Side-chain swaps in a minibinder modelled against a gluconokinase

The target was gluconokinase from Microbotryomycetes: MSNTQKPCLIIVMGTSGCGKSSAGLAVAQELGLAFVDGDDLHPAANVAKMSRGEPLNDEDRIPWLHTIRRAAILLTSPTGLSALSHPSPAEGSAPLASEGVSGDLHHVLSKVHPSTLENGAKMLKRERKGVVVGCSALRVCYRDLLRGKEAKMREGLEVPAAEDQELETYFIYLHGTRPLLLNRMTSRPGHFFKASMLDSQLATLEPPSPETEEGVAVIRLGQGEGEAQERGMKPVCDDAVDAARKWVGEA

The starting design was a 69-residue minibinder: SPLEELQKEVFDMMEKNRGKLSRSEKEAEIIKMMEKFKEEQGLSDEEYEELTYPFLIMLDNYMDMLNGF

Backbone model:
Amino acid sequence: MSNTQKPCLIIVMGTSGCGKSSAGLAVAQELGLAFVDGDDLHPAANVAKMSRGEPLNDEDRIPWLHTIRRAAILLTSPTGLSALSHPSPAEGSAPLASEGVSGDLHHVLSKVHPSTLENGAKMLKRERKGVVVGCSALRVCYRDLLRGKEAKMREGLEVPAAEDQELETYFIYLHGTRPLLLNRMTSRPGHFFKASMLDSQLATLEPPSPETEEGVAVIRLGQGEGEAQERGMKPVCDDAVDAARKWVGEA
Amino acid sequence: SPLEELQKEVFDMMEKNRGKLSRSEKEAEIIKMMEKFKEEQGLSDEEYEELTYPFLIMLDNYMDMLNGF
């Protein structure tokens, strides 16, 4: 169950409307961890496609998911923790790895959510090291890649298991029903978004379950009949914190 | 209405800065706009938090659109 030697990558995941960034930030703040939005870790090629309005595919996502895993390794490394424990970001750091577009420690440090930079001293003192990342992680193959496992992507793409296995990856799945998520997505201020966007994401989603995947906690967003009624932000965040605490321990 | 105008301004900010601001930088801009709105409308802390959360959801929706989901 627990491996107190390996650093902990906690992924807060779900479809649009689930609140993964808000919940991820709440977990990081309560447990004294750094938070990174996975969307801030796209390599330059992906950012260029986004700028042109071109949708990403699985070939584009592979290097992005690798970058997320590598960022977690860098931020929980002795050098990363030392840098985070300073009041200011580390400057002049040499690249730690010669990988793709976003591989060095300096770049990753610049992506840590500003409100969690003050947690660096707490992260350094922790018995089990950890970091929180927000990422939709909708398919099992994406989650396997984040776990460092062999991943069989769509269209015959295969990703071998990661060489570095000194990281344990956990998922907090923010589960909402279609009515609840649709209301969040299309109500004020979201009237600019269409139901078809949510349906595309729901069709992509392979819901994780602790019965079928390791390191999963399912946090329900809804309550009552059909789970269509909001539980509210505080109970959802409290549940996410409780789940993460079981994995990474107290600060 | 003031809220409808804010909604449009936030969406326009995200579109104007496609590929220029990171998600976290867009979030920081939204927070600045919400704090200004709080002062202008005389919102309580509770009202501010209740109104801000949907805009952060809107940002997440926008980023997922860019991801092609």
């Amino acid at each position: 169950m627990s491996n107190t030697q390996k650093p902990c990558l906690i992924i807060v995941m779900g479809t649009s409307g689930c609140g993964k960034s808000s919940a991820g930030l709440a977990v990081a703040q309560e447990l004294g961890l750094a938070f990174v939005d996975g969307d801030d870790l796209h390599p330059a090629a992906n950012v260029a496609k986004m700028s042109r309005g071109e949708p990403l595919n699985d070939e584009d996502r592979i290097p992005w998911l690798h970058t997320i895993r590598r960022a977690a390794i860098l931020l929980t490394s002795p050098t990363g923790l030392s840098a985070l424990s300073h009041p200011s970001p580390a400057e002049g750091s040499a690249p730690l790895a010669s990988e793709g577009v976003s591989g060095d420690l300096h770049h990753v440090l610049s992506k840590v959510h500003p409100s969690t930079l003050e947690n660096g001293a707490k992260m350094l003192k922790r018995e089990r090291k950890g970091v929180v990342v927000g990422c939709s992680a909708l398919r099992v193959c994406y989650r396997d890649l984040l776990r460092g496992k062999e991943a069989k992507m769509r269209e015959g793409l295969e990703v071998p298991a990661a060489e570095d296995q000194e990281l344990e990856t956990y998922f907090i799945y923010l589960h909402g029903t279609r009515p609840l998520l649709l209301n969040r997505m299309t109500s004020r201020p979201g009237h600019f978004f269409k139901a078809s966007m949510l349906d595309s994401q729901l069709a992509t989603l392979e819901p994780p379950s602790p019965e079928t995947e390791e390191g999963v906690a399912v946090i329900r967003l809804g309550q009552g009949e059909g789970e269509a009624q909001e539980r509210g932000m505080k109970p959802v965040c409290d549940d996410a914190v409780d789940a993460a605490r079981k994995w990474v321990g107290e600060a | 209405s003031p809220l409808e105008e804010l909604q449009k301004e936030v969406f326009d900010m995200m579109e104007k800065n496609r590929g220029k601001l990171s998600r976290s930088e867009k979030e920081a801009e939204i927070i600045k706009m919400m704090e200004k709105f709080k002062e202008e409308q005389g919102l309580s802390d509770e009202e501010y938090e209740e109104l801000t959360y949907p805009f952060l959801i809107m940002l997440d929706n926008y980023m997922d659109m860019l991801n092609g989901f």

The site comprised the target's Ser16 to Ser22 segment, a polar patch around Asp37, Asp39 and Asp40, an edge at Met50 and Ser51, and a loop bearing Pro189, Phe192 and Phe193. The binder's third helix supplied most of the contacts, and the start of its second helix faced the aspartates. All structures and effects on binding were computed, and none was measured. Each step was compared with the best design so far, called the reference.

In the first step, M58L left predicted binding essentially unchanged. Binder Met58 had rested against the target's Pro189, Phe192 and Phe193, whereas the shorter, branched leucine made no lasting contact. Binder Ile57 meanwhile reached target Arg184, which may have compensated. The starting design remained the reference.

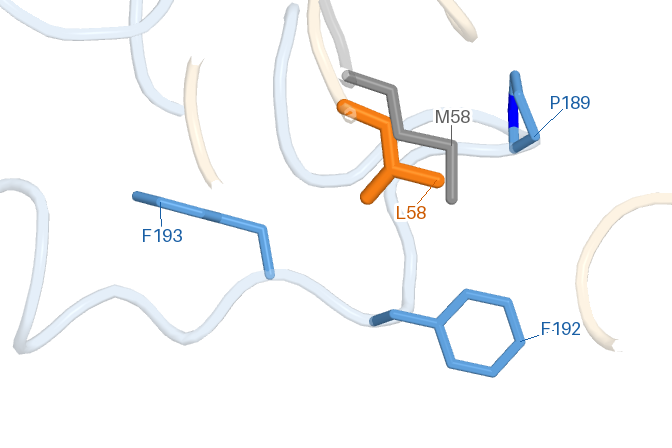
M58L beside target Pro189, Phe192 and Phe193, with the old side chain gray, the new one orange and target residues blue. Here and below, any dashes link polar atoms that lie close in one sampled model; the text goes by what most predictions agree on, which may be fewer bonds.

F69V, at the binder's C-terminus, also made little difference to the calculation and was not kept. Phenylalanine had lain against target Arg61, Leu138, Tyr142, Gln201 and Thr204, while valine reached only Leu138 and Gln201. The ring's wider reach apparently added little.

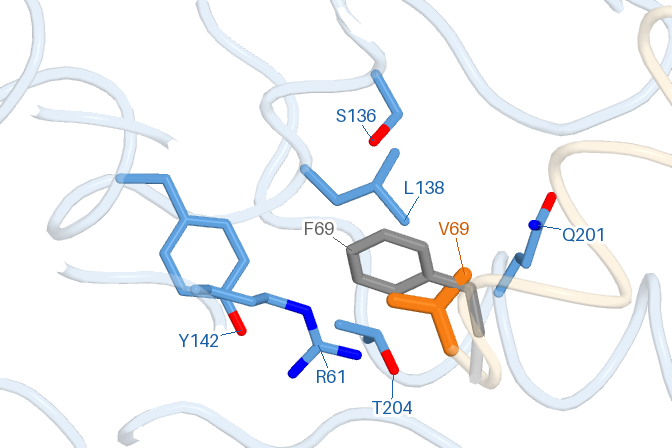
F69V with target Arg61, Leu138, Tyr142, Gln201 and Thr204.

E27K, in the second helix, was predicted to impair binding severely and was rejected. Binder Glu27 had formed a hydrogen bond with target His113, and with lysine the complex could not be modelled reliably. Replacing an acceptor with a positively charged donor plausibly spoiled that pairing, although no dependable structure showed how.

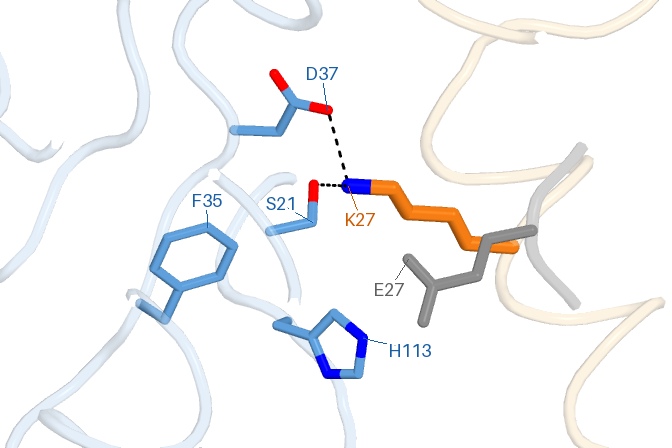
E27K with target Ser21, Phe35, Asp37 and His113.

G19L, in the loop between the binder's first two helices, gave what was expected to be a weaker binder and was dropped. Glycine had only grazed target Val47 and Ser51. Leucine settled against Ser51, but binder Arg18 lost Met50 and Ser51, and binder Leu66 lost Met50. New contacts from binder Glu27 to His113 and Asn67 to Met50 did not make up for this. The loop may have needed glycine's small size or backbone freedom.

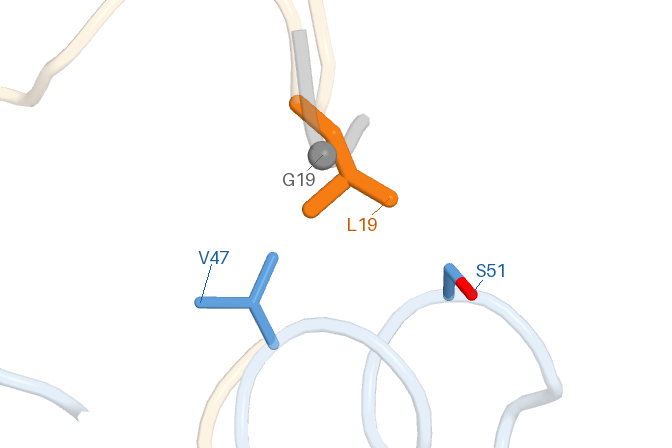
G19L with target Val47 and Ser51.

With M58Q, predicted binding was about the same, and the reference stood. Glutamine, similar to methionine in length but polar, retained target Phe193 while giving up Pro189 and Phe192. Together with the leucine result, this suggested that full hydrophobic contact at position 58 was dispensable.

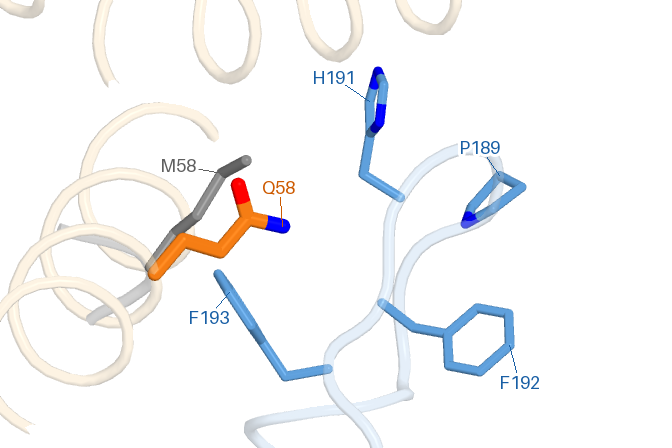
M58Q with target Pro189, His191, Phe192 and Phe193.

L66R, late in the third helix, reduced predicted binding and was discarded. Leucine had leaned on target Met50, whereas arginine merely brushed Met50 and Ser51. Binder Arg18 again lost those residues and binder Met63 left target Asp39, although binder Asn61 gained a hydrogen bond to Ser16. A long, charged side chain seemed a poor partner for the nonpolar methionine.

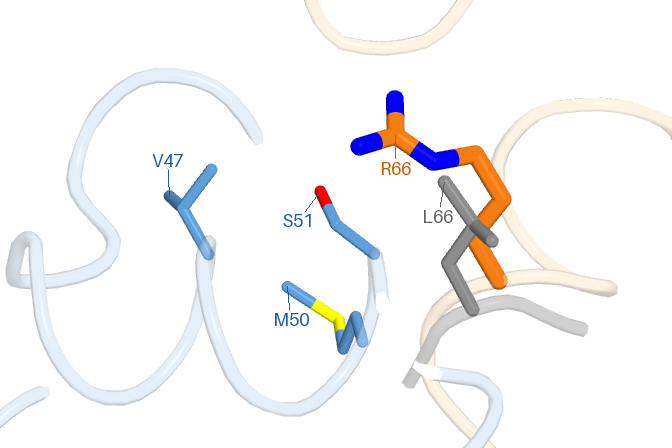
L66R with target Val47, Met50 and Ser51.

N67R was disfavored by the calculation and was not retained. Binder Asn67 had made hydrogen bonds to target Asp39 and His42, with a backbone hydrogen bond involving Arg61. Arginine instead formed a salt bridge with Asp39 and touched Met50, and the binder shifted. Binder Arg23 also paired with Asp39 in the new pose, but Arg18 lost Met50 and Ser51, and Gln7 lost target Arg188. Matching the aspartate's charge apparently did not repay the loss of the original arrangement.

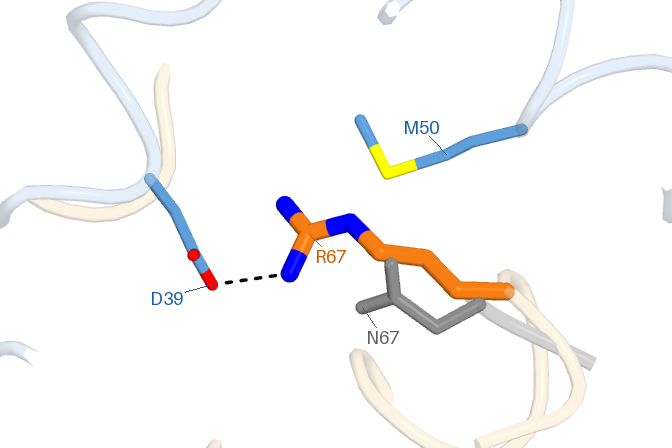
N67R with target Asp39 and Met50, the old binder laid onto the new pose.

The modelled interface deteriorated with Y62R, which was set aside. Binder Tyr62 had lain against target Phe193, while arginine found no stable partner. Binder Gln7 and Tyr53 also parted from target Arg188 and Ser22, respectively, though Ile57 gained Arg184. An aromatic ring probably covered Phe193 better than a flexible, charged chain could.

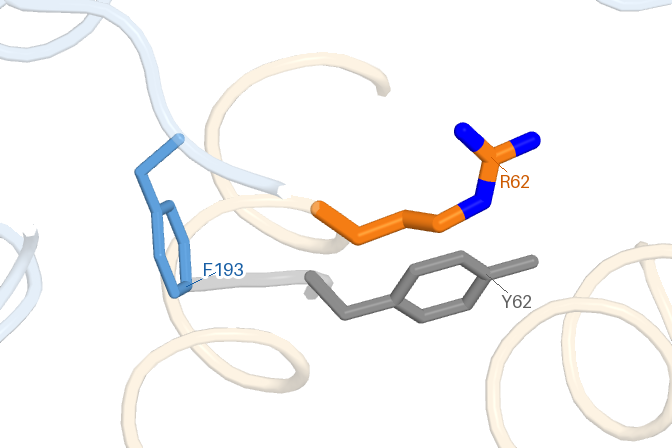
Y62R with target Phe193.

R23S sharply reduced predicted binding and was rejected. At the start of the second helix, binder Arg23 had formed a salt bridge with target Asp37, a hydrogen bond to Ser21 and a backbone hydrogen bond to Asp40. The serine variant yielded no trustworthy placement of the binder. Serine lacks both the reach and the charge of arginine, so the swap probably removed an anchor in the acidic patch.

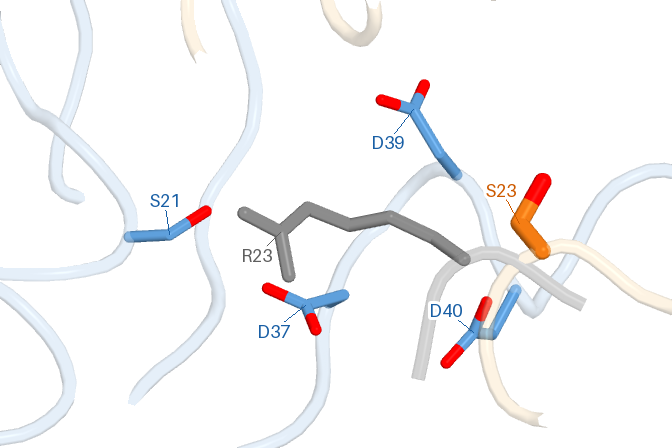
R23S laid onto the earlier design's pose, with target Ser21, Asp37, Asp39 and Asp40.

N61Q was neither favored nor disfavored by the calculation, so asparagine stayed. The longer amide still touched target Ser16 and Phe193 but lost the hydrogen bond to the backbone of Gly17. That bond did not appear essential by itself.

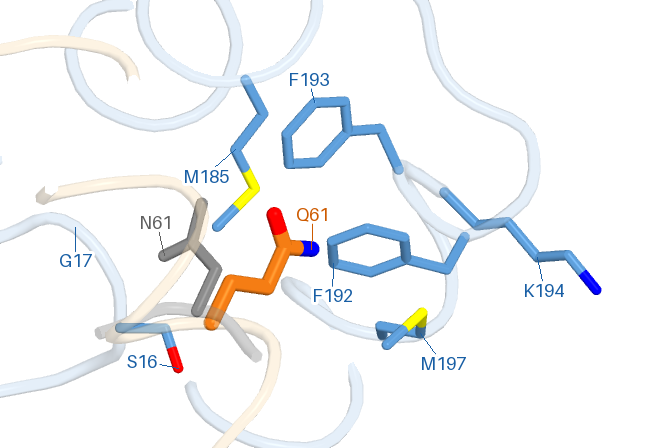
N61Q with target Ser16, Gly17, Met185 and Phe193.

N67Q was predicted to improve binding and became the new reference. Glutamine preserved the hydrogen bonds with target Asp39, His42 and Arg61, and added both packing and a backbone-to-backbone hydrogen bond with Leu56. Elsewhere, binder Gln7 reached target His191 and binder Met65 reached Phe193. Unlike arginine, the slightly longer neutral amide seemed to extend the existing network without disturbing it.

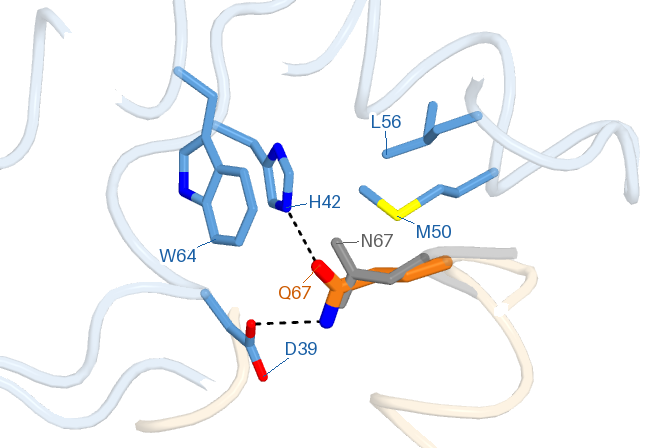
N67Q with target Asp39, His42, Met50, Leu56 and Trp64.

M58F, made on that new reference, was expected to yield a weaker binder and was not kept. Phenylalanine touched target Pro189, Phe192 and Phe193 just as methionine had, but binder Gln7 lost His191, Phe11 lost Phe193 and Arg18 lost Met50. Since leucine and glutamine had been tolerated, the rigid ring may have been too bulky, displacing the first helix from the target loop.

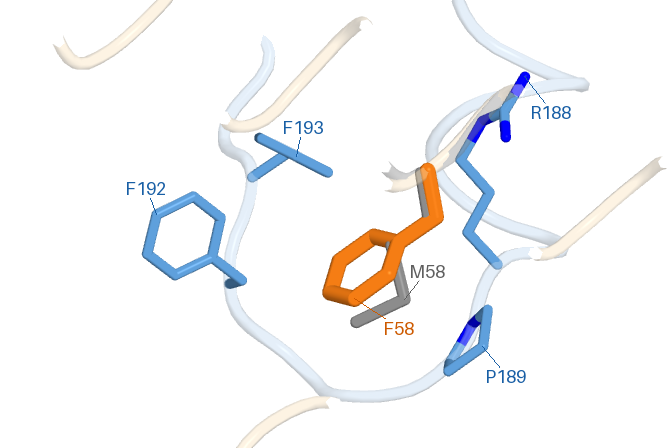
M58F with target Arg188, Pro189, Phe192 and Phe193.

P54A greatly improved the modelled interface and was carried forward with N67Q as the reference. Alanine touched target Pro189 just as proline had, so the changes lay around it. Binder Tyr53 gained a hydrogen bond to target Arg184, and binder Ile57 came against the target's Gly19 and Arg184. In the first helix, Glu4 and Gln7 lost target Arg188 and Phe11 lost Phe193. Proline cannot donate a backbone hydrogen bond and tends to bend a helix, so its removal may have let the third helix seat more closely.

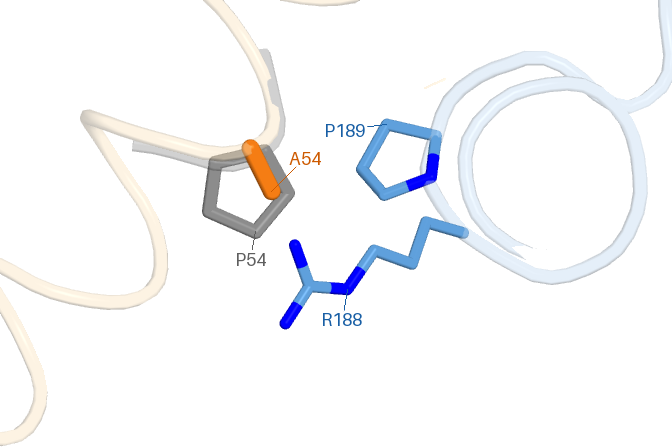
P54A with target Arg188 and Pro189.

Y53I had no appreciable effect on predicted binding and was not adopted. Isoleucine kept target Met233 but gave up the tyrosine's contact with Ser22 and its hydrogen bond to Arg184, while binder Arg23 gained contact with Asp39. That hydrogen bond was therefore unlikely to be the main source of the benefit from P54A.

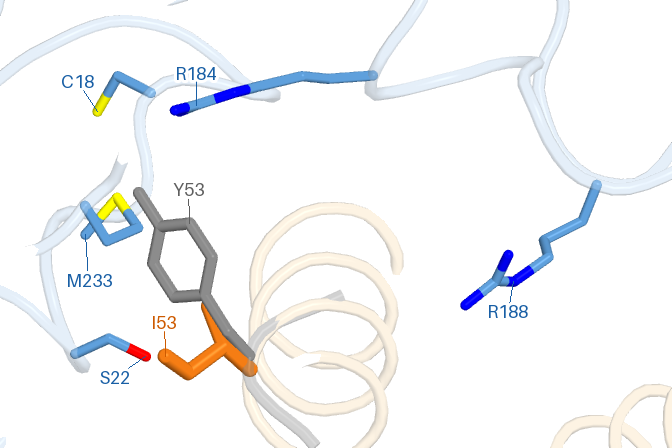
Y53I with target Ser22, Arg184 and Met233.

K32E likewise left predicted binding unchanged, and the reference was retained. Neither lysine nor glutamate at this position in the second helix engaged the target consistently, and the only gain was between binder Leu3 and target Arg188. Charge reversal seemed harmless away from the interface.

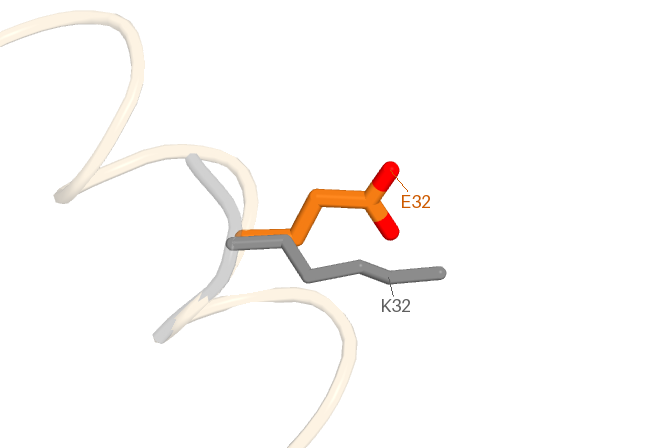
K32E, with no target residue near enough to be drawn.

N61H was strongly disfavored by the calculation and was discarded. Histidine exchanged the hydrogen bond to the backbone of target Gly17 for one to Ser16, and lay against Ser16, Met185 and Phe193. Despite gains elsewhere, including binder Arg18 on Met50 and Gln67 on His42, the contacts that Tyr53 and Ile57 had acquired with P54A disappeared. Because glutamine had earlier lost the Gly17 bond without penalty, the likelier cause was a stiff ring holding the helix away from the target.

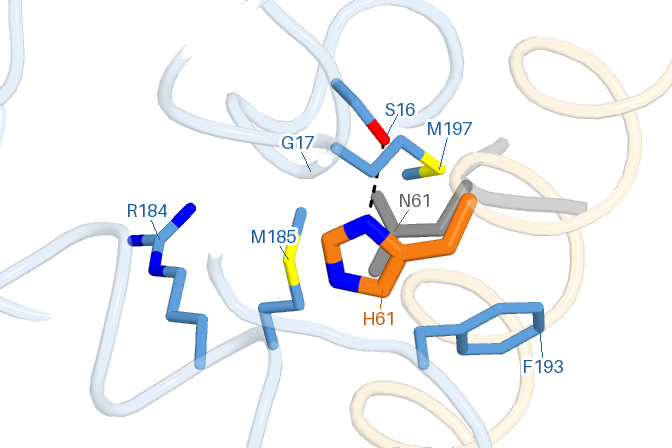
N61H with target Ser16, Gly17, Arg184, Met185 and Phe193.

The best design overall thus combined P54A and N67Q. It was expected to be a much stronger binder than the starting design, and its interface was modelled with confidence.

Its sequence was: SPLEELQKEVFDMMEKNRGKLSRSEKEAEIIKMMEKFKEEQGLSDEEYEELTYAFLIMLDNYMDMLQGF

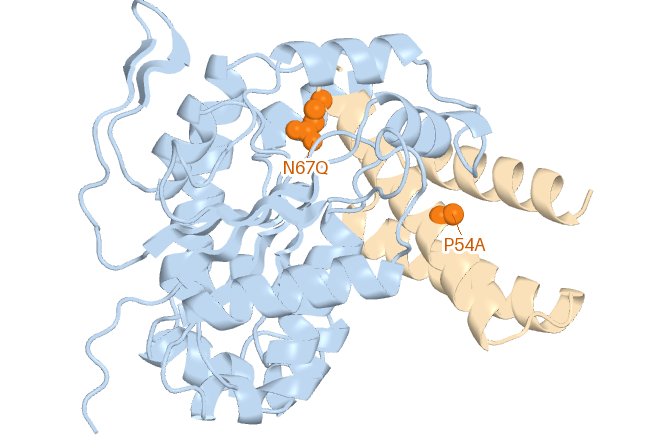
The whole final complex, with the target pale blue, the binder pale orange and the side chains that differ from the start as orange spheres.

Taken together, the predictions favored a binder anchored by a long, positive side chain at position 23, facing target Asp37, and a hydrogen-bond acceptor at position 27, facing His113. Along the third helix they favored alanine over proline at 54, an amide at 61 beside target Ser16 and Gly17, an aromatic ring at 62 on Phe193, a hydrophobic side chain at 66 on Met50, and glutamine at 67 among Asp39, His42 and Leu56. Positions 32, 53 and 69 accepted the swaps tried, and 58 accepted leucine or glutamine. The calculation argued against shortening Arg23 to serine, reversing the charge of Glu27, enlarging the binder's Gly19, placing rings at 58 or 61, and introducing arginine at 62, 66 or 67.